A tryptophan on one of the target's helices was the landmark of this site, with several binder side chains gathered around it. The target was a winged helix-turn-helix transcriptional regulator from Paenibacillaceae, possibly just one domain of it, and the starting design was a 93-residue minibinder.

Target: MVYREDRGGRELPVQLNECPVEIVLSILSGRWKIPIYRYLYKNEKPVRYSELLRHLPSISKKILTEQLRELERDGIIERKSYPEPRPRVEYGLTSPGRSMIIFLDKISEWGEKYIVAVSPS

Starting binder: HQTLDDIDFLGMSDAQMEQFVEQFRQEMSDNMAPTPEFKREFLKEFPSMFEAALTFLLAFAMYKKGMTPAEAARVRRRMRRALRAAVRRARAQ

Co-folded model of the target and the binder:
Amino acid sequence: MVYREDRGGRELPVQLNECPVEIVLSILSGRWKIPIYRYLYKNEKPVRYSELLRHLPSISKKILTEQLRELERDGIIERKSYPEPRPRVEYGLTSPGRSMIIFLDKISEWGEKYIVAVSPS
Amino acid sequence: HQTLDDIDFLGMSDAQMEQFVEQFRQEMSDNMAPTPEFKREFLKEFPSMFEAALTFLLAFAMYKKGMTPAEAARVRRRMRRALRAAVRRARAQ
């Protein structure tokens, strides 16, 4: 089951001899990680923090920073700092982060079949 | 809290790889295919879903855990054999 309100990263306990798919899915769990991921995937080059904030309406800076930190911890994105006269931070997908799109697309395609099949008519 | 770091592909026996694939299949089926009809359709799509997940998992292992491309290729071949076995068993049920 995908989690809707992830406040504190309450993952399923791994001492239940854990499901590898839950580990994979938990990386992008929560409201904002998939939107962040898909936006970074569309871009060829790293994206500025301010652009991410602007692209994701209704996200707070606190939440965006937390989401980016978790994605970086999990190896999905990398942060790049530029020591220009005005320092800036940019984010881009790592090699494993970029490869995840194929799995996400297959999950999405399957989800669409399920929604159509159970939709009330 | 287990993470991707905790998956030790290089240390898995063939039996453990078959168990890994079957657990992956069962959990996805249970979460994503709520009816027997959907479970049958899911089984048709599962091999490609697992291949995509495996590609990500091996890319992660190379990026963060130092797995070499040669090691990743060996794990992929062994996991593909395990995948075929798991699908055959699931179809027979």

Nothing was tested at the bench, so all structures and binding effects here are computed predictions.

That tryptophan, W110, met the binder's M32, F38, E41, F42, E45 and M49. Binder helix 1 also lay over the target's P20 and V21, while helix 2 ran past F103 toward P96. A script chose the edits and made each mutant from the best design so far, which I'll call the template.

The sequence containing F24Y was predicted to bind more loosely. In binder helix 1, F24 had rested on the target's P20, V21 and F103. Tyrosine kept the proline and valine but lost F103, as did the binder's M28. The added hydroxyl was probably unwelcome in such greasy surroundings.

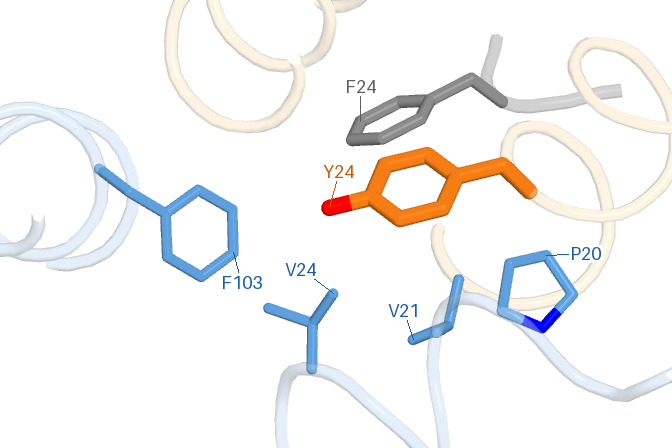
F24Y with target P20, V21, V24 and F103, showing the old side chain in gray, the new one in orange and the target's residues in blue. Dashes in these pictures mark polar contacts in a single prediction; the text counts only contacts that most of the models share.

With F24L applied, predicted binding was about maintained. Leucine traded the target's P20 and F103 for L25 and kept V21, while the pose shifted and the binder's I7 reached P20. Position 24 therefore seemed to need nonpolar character more than a ring. The template stayed unchanged.

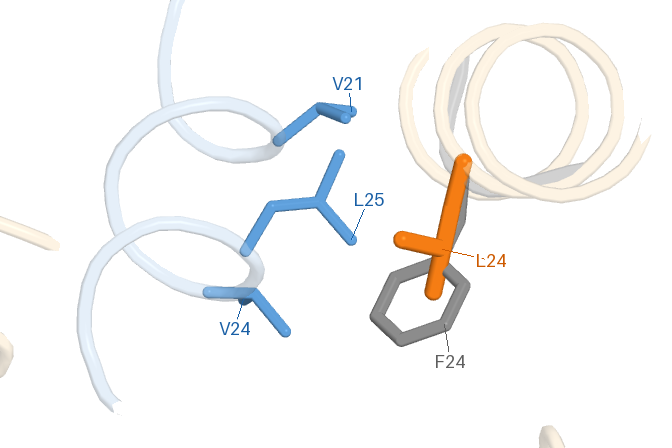
F24L with target V21, V24 and L25, the old binder overlaid on the new pose.

F42L left the modelled hold on the target about as it was. This helix 2 position leaned on the target's W110 with either side chain, so an aliphatic residue apparently sufficed. The binder's M28 lost F103 here too, suggesting that this loss alone had not explained the tyrosine result.

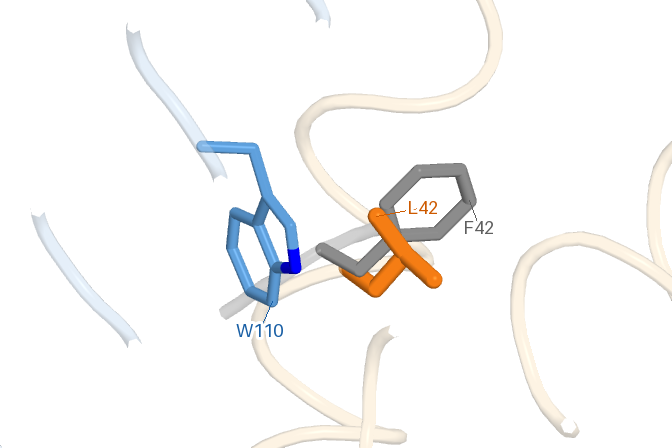
F42L beside target W110.

Introduced together, F38Q/A59S was a predicted improvement for binding. In helix 2, F38 had touched the target's W110, Y114 and A117, whereas glutamine touched only Y114. Further along, serine sat against target P96 as alanine had. These contacts did not explain the gain, and neither edit was tried alone. Both went into the template.

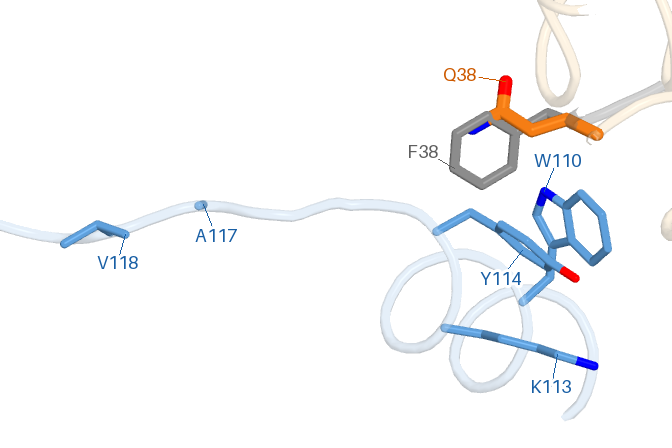
F38Q with target W110, K113, Y114, A117 and V118.

The mutant carrying F60W bound more tightly in the model. F60, in helix 2, had only grazed the target's D74, G75 and P96. Tryptophan settled against P96 and hydrogen-bonded to the D74 backbone, which phenylalanine's side chain cannot do. That pairing of a broad ring with a donor plausibly outweighed a lost hydrogen bond between binder Y63 and target E78. W60 was carried forward.

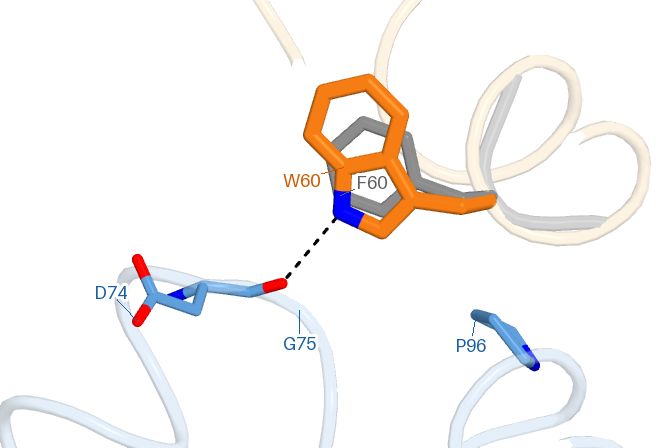
F60W with target D74, G75 and P96.

With E27W applied, binding was expected to stay about the same. Glutamate in helix 1 had touched the target's C19 and V21, and tryptophan added E22 and L25. The extra coverage brought no evident benefit, so E27 stayed.

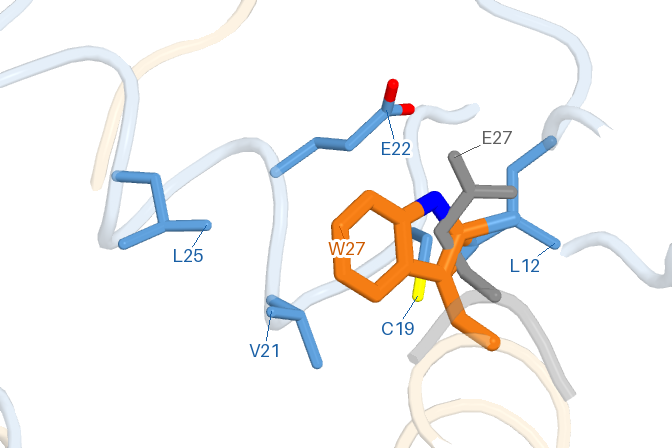
E27W with target C19, V21, E22 and L25.

L4W/M32L left the computed grip looser than the template's. In the binder's N-terminal loop, tryptophan met the target's I23 and I27 just as leucine had. In helix 1, L32 kept methionine's packing and backbone hydrogen bond with target W110 but no longer reached I107. Either the added bulk or the shorter reach could have been responsible.

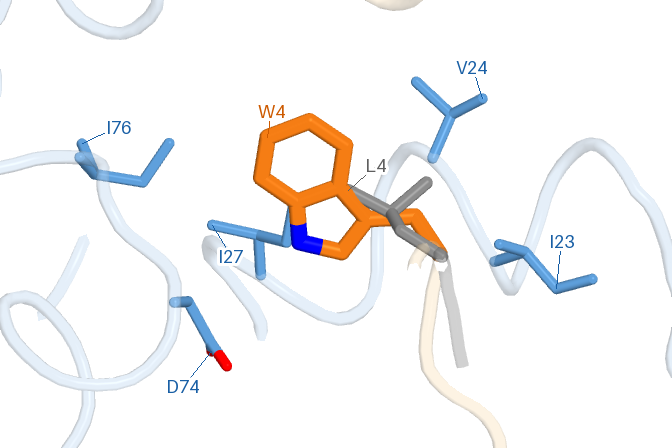
L4W with target I23, V24, I27, D74 and I76.

A86V/R91A was a roughly neutral change for predicted binding. Both positions lay in binder helix 3 and had no lasting contact with the target before or after. A hydrogen bond from binder Q2 to the target's Q15 backbone disappeared, as it had with E27W, so it seemed dispensable.

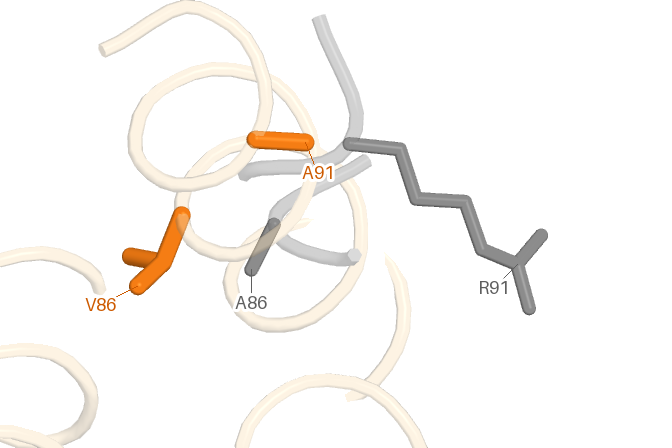
A86V/R91A, with no target residue near enough to draw.

The sequence containing E41D/S59R was predicted to bind about as tightly as the template. The shorter acid in helix 2 still touched the target's W110. S59, which in this template hydrogen-bonded to target S95, gave way to an arginine lying against P96 and S99. The pair was tolerated but not adopted.

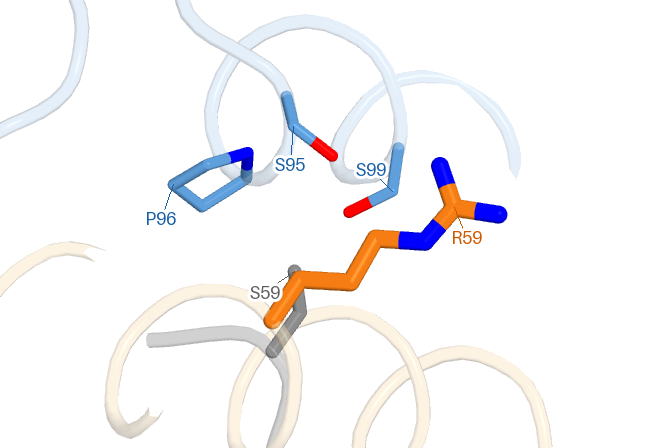
S59R with target S95, P96 and S99.

With L4R applied, modelled binding was reduced. Leucine had covered the target's I23 and I27, but arginine found no stable partner. The binder's I7 moved onto I23 and its Q23 onto L16, evidently without compensating. A charged side chain was probably a poor match for those isoleucines.

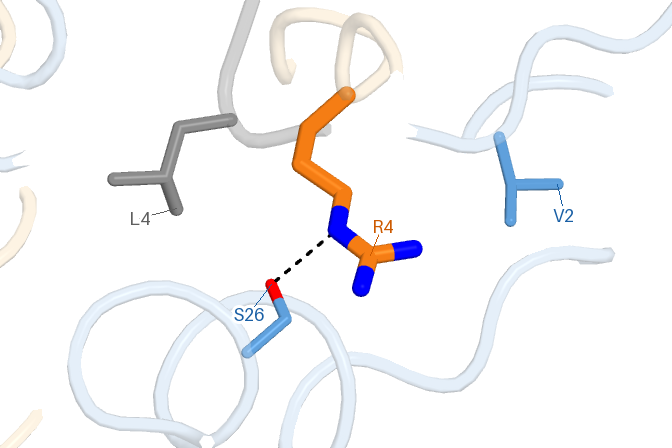
L4R with target V2 and S26, the old binder overlaid on the new pose.

E27W/R91A left the predicted hold essentially where it was. W27 again extended glutamate's footprint to the target's E22 and L25, this time also hydrogen-bonding to E22, while position 91 stayed clear of the interface. Even with that bond, the larger residue earned no place in the template.

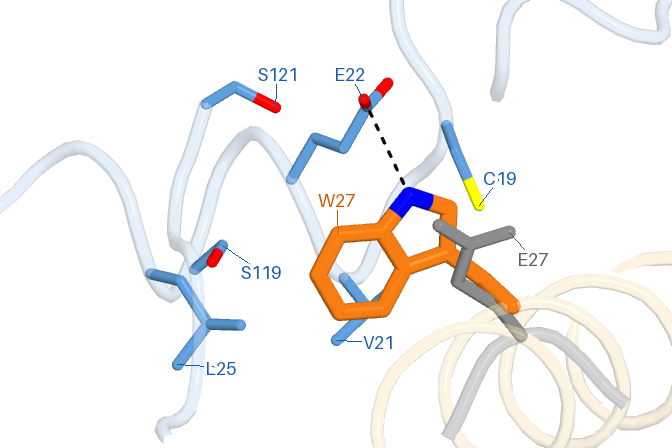
E27W with target C19, V21, E22 and L25.

Introduced into the template, F56D was a large setback for predicted binding. From helix 2, F56 had filled a hydrophobic pocket formed by the target's V24, I27, I76, P96 and M100. Aspartate kept only M100 of these, and hydrogen-bonded to its backbone and to S99. The binder's M49 and A52 also lost target K106. The new bonds presumably could not pay for vacating the pocket and putting a charge at its mouth.

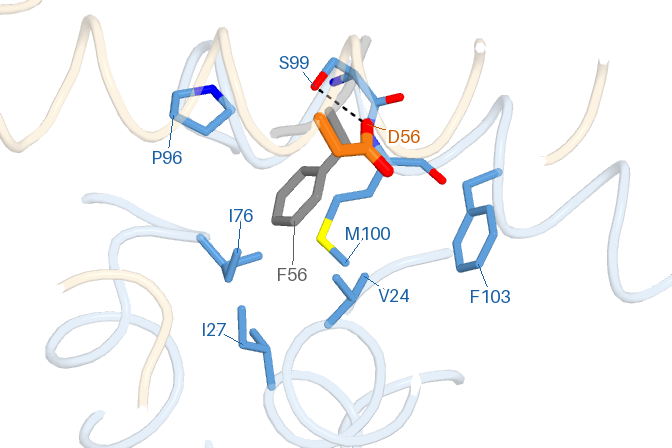
F56D with target V24, I27, I76, P96, S99 and M100.

The F56H mutant bound far more loosely in the model. Histidine stayed against the target's P96 and M100 and hydrogen-bonded to S99 and the P96 backbone, but it lost V24, I27 and I76. A smaller, polar ring apparently could not replace phenylalanine among those aliphatic side chains.

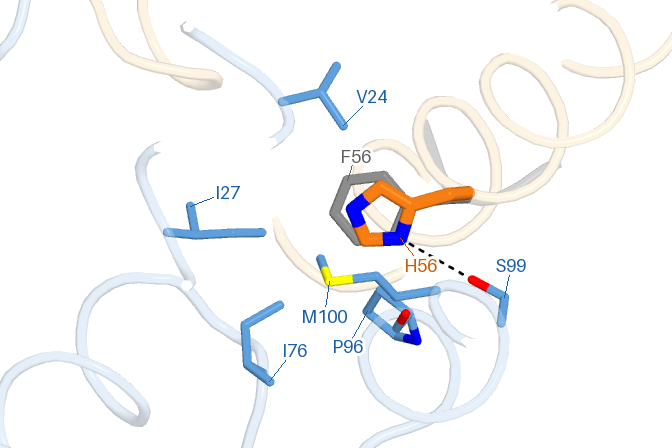
F56H with target V24, I27, I76, P96, S99 and M100.

With T3I applied, binding was predicted to weaken. Threonine in the N-terminal loop had only brushed the target's I23, whereas isoleucine packed against both I23 and L12. The binder's Q2 lost its bond to target Q15, but neutral mutants had lost that too, so the contacts gave no clear explanation.

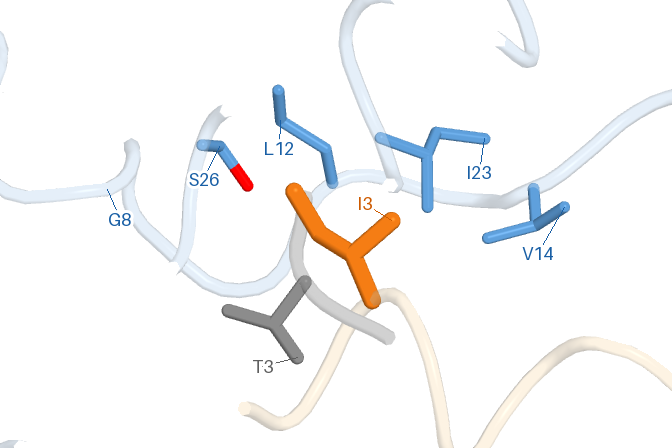
T3I with target L12, V14, I23 and S26.

L4M/F42T left the computed hold much looser. Methionine preserved leucine's contacts with the target's I23 and I27, and threonine still touched W110, but the binder's M28 came off both V21 and F103. Since leucine had been tolerated at 42, threonine may have been too small or polar, though its effect could not be separated from that of L4M.

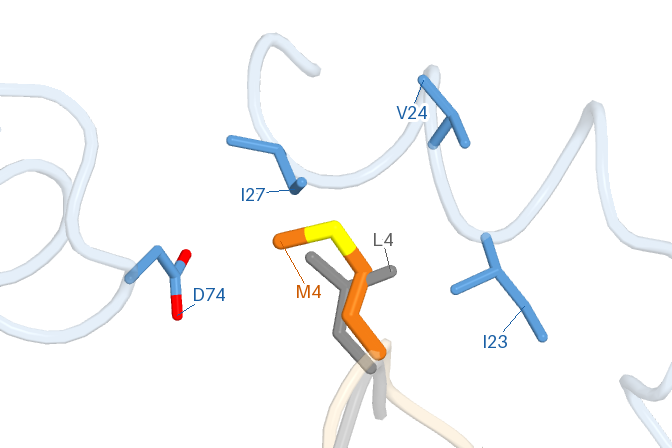
L4M with target I23, V24, I27 and D74.

F56Y was a predicted setback for binding, though milder than aspartate or histidine. Tyrosine retained most of phenylalanine's pocket and hydrogen-bonded to the target's D74 backbone, but lost V24, while binder Q23 left target P20. Accommodating the hydroxyl may have pulled the ring from its best seat.

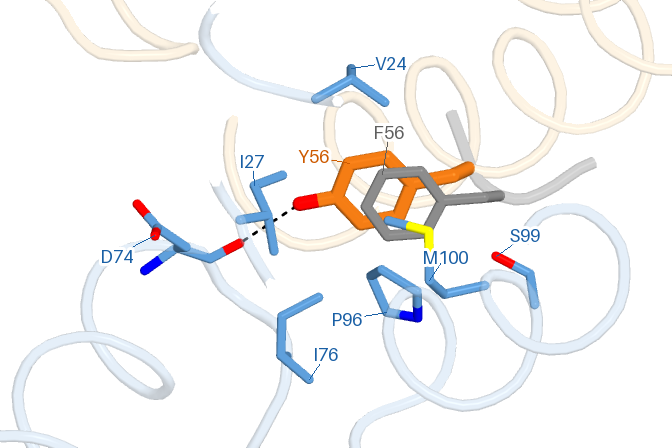
F56Y with target V24, I27, D74, I76, P96 and M100.

The sequence containing D6L/L57N was predicted to bind far more loosely. In the N-terminal loop, leucine touched the target's E18, where aspartate had had no regular partner. In helix 2, L57 had rested on target V24, but asparagine met P20 instead. The pose shifted, taking binder Q23 off P20 and F24 off F103. I would suspect the loss of a hydrophobic residue next to F56, but neither edit was isolated.

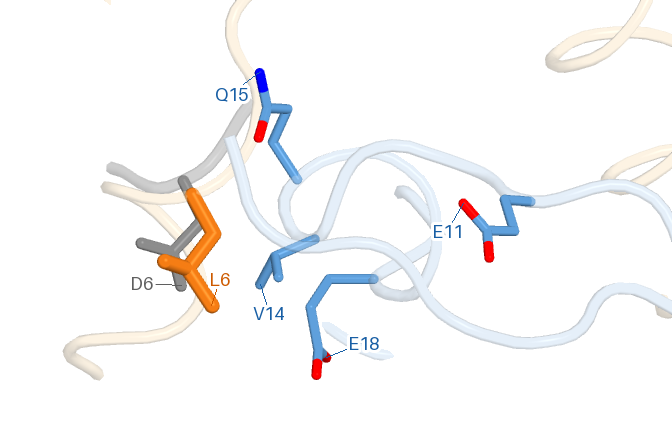
D6L with target E11, V14, Q15 and E18.

The best design overall was thus F38Q/A59S/F60W, with a confidently modelled interface and better predicted binding than the start.

Final binder: HQTLDDIDFLGMSDAQMEQFVEQFRQEMSDNMAPTPEQKREFLKEFPSMFEAALTFLLSWAMYKKGMTPAEAARVRRRMRRALRAAVRRARAQ

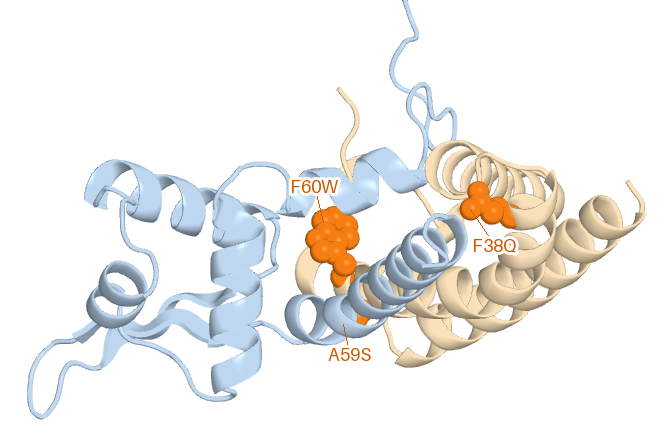
The whole final complex, with the target in pale blue, the binder in pale orange and the side chains that differ from the start as orange spheres.

For this target, the predictions favored phenylalanine at binder position 56, filling the pocket of V24, I27, I76, P96 and M100. Every more polar replacement fared worse despite making hydrogen bonds. Nearby, they favored tryptophan at 60, lying on the target's P96 and bonding to the D74 backbone. They also preferred leucine at 4 against I23 and I27, and a nonpolar residue at 24 over V21.

Against the target's W110, phenylalanine or leucine served at binder position 42. L57 and M32 looked worth keeping, and Q38 with S59 helped, although all that evidence came from paired edits. The things to avoid were charges or hydroxyls in the hydrophobic patches, and extra contact for its own sake, which brought no predicted gain at binder positions 3 or 27.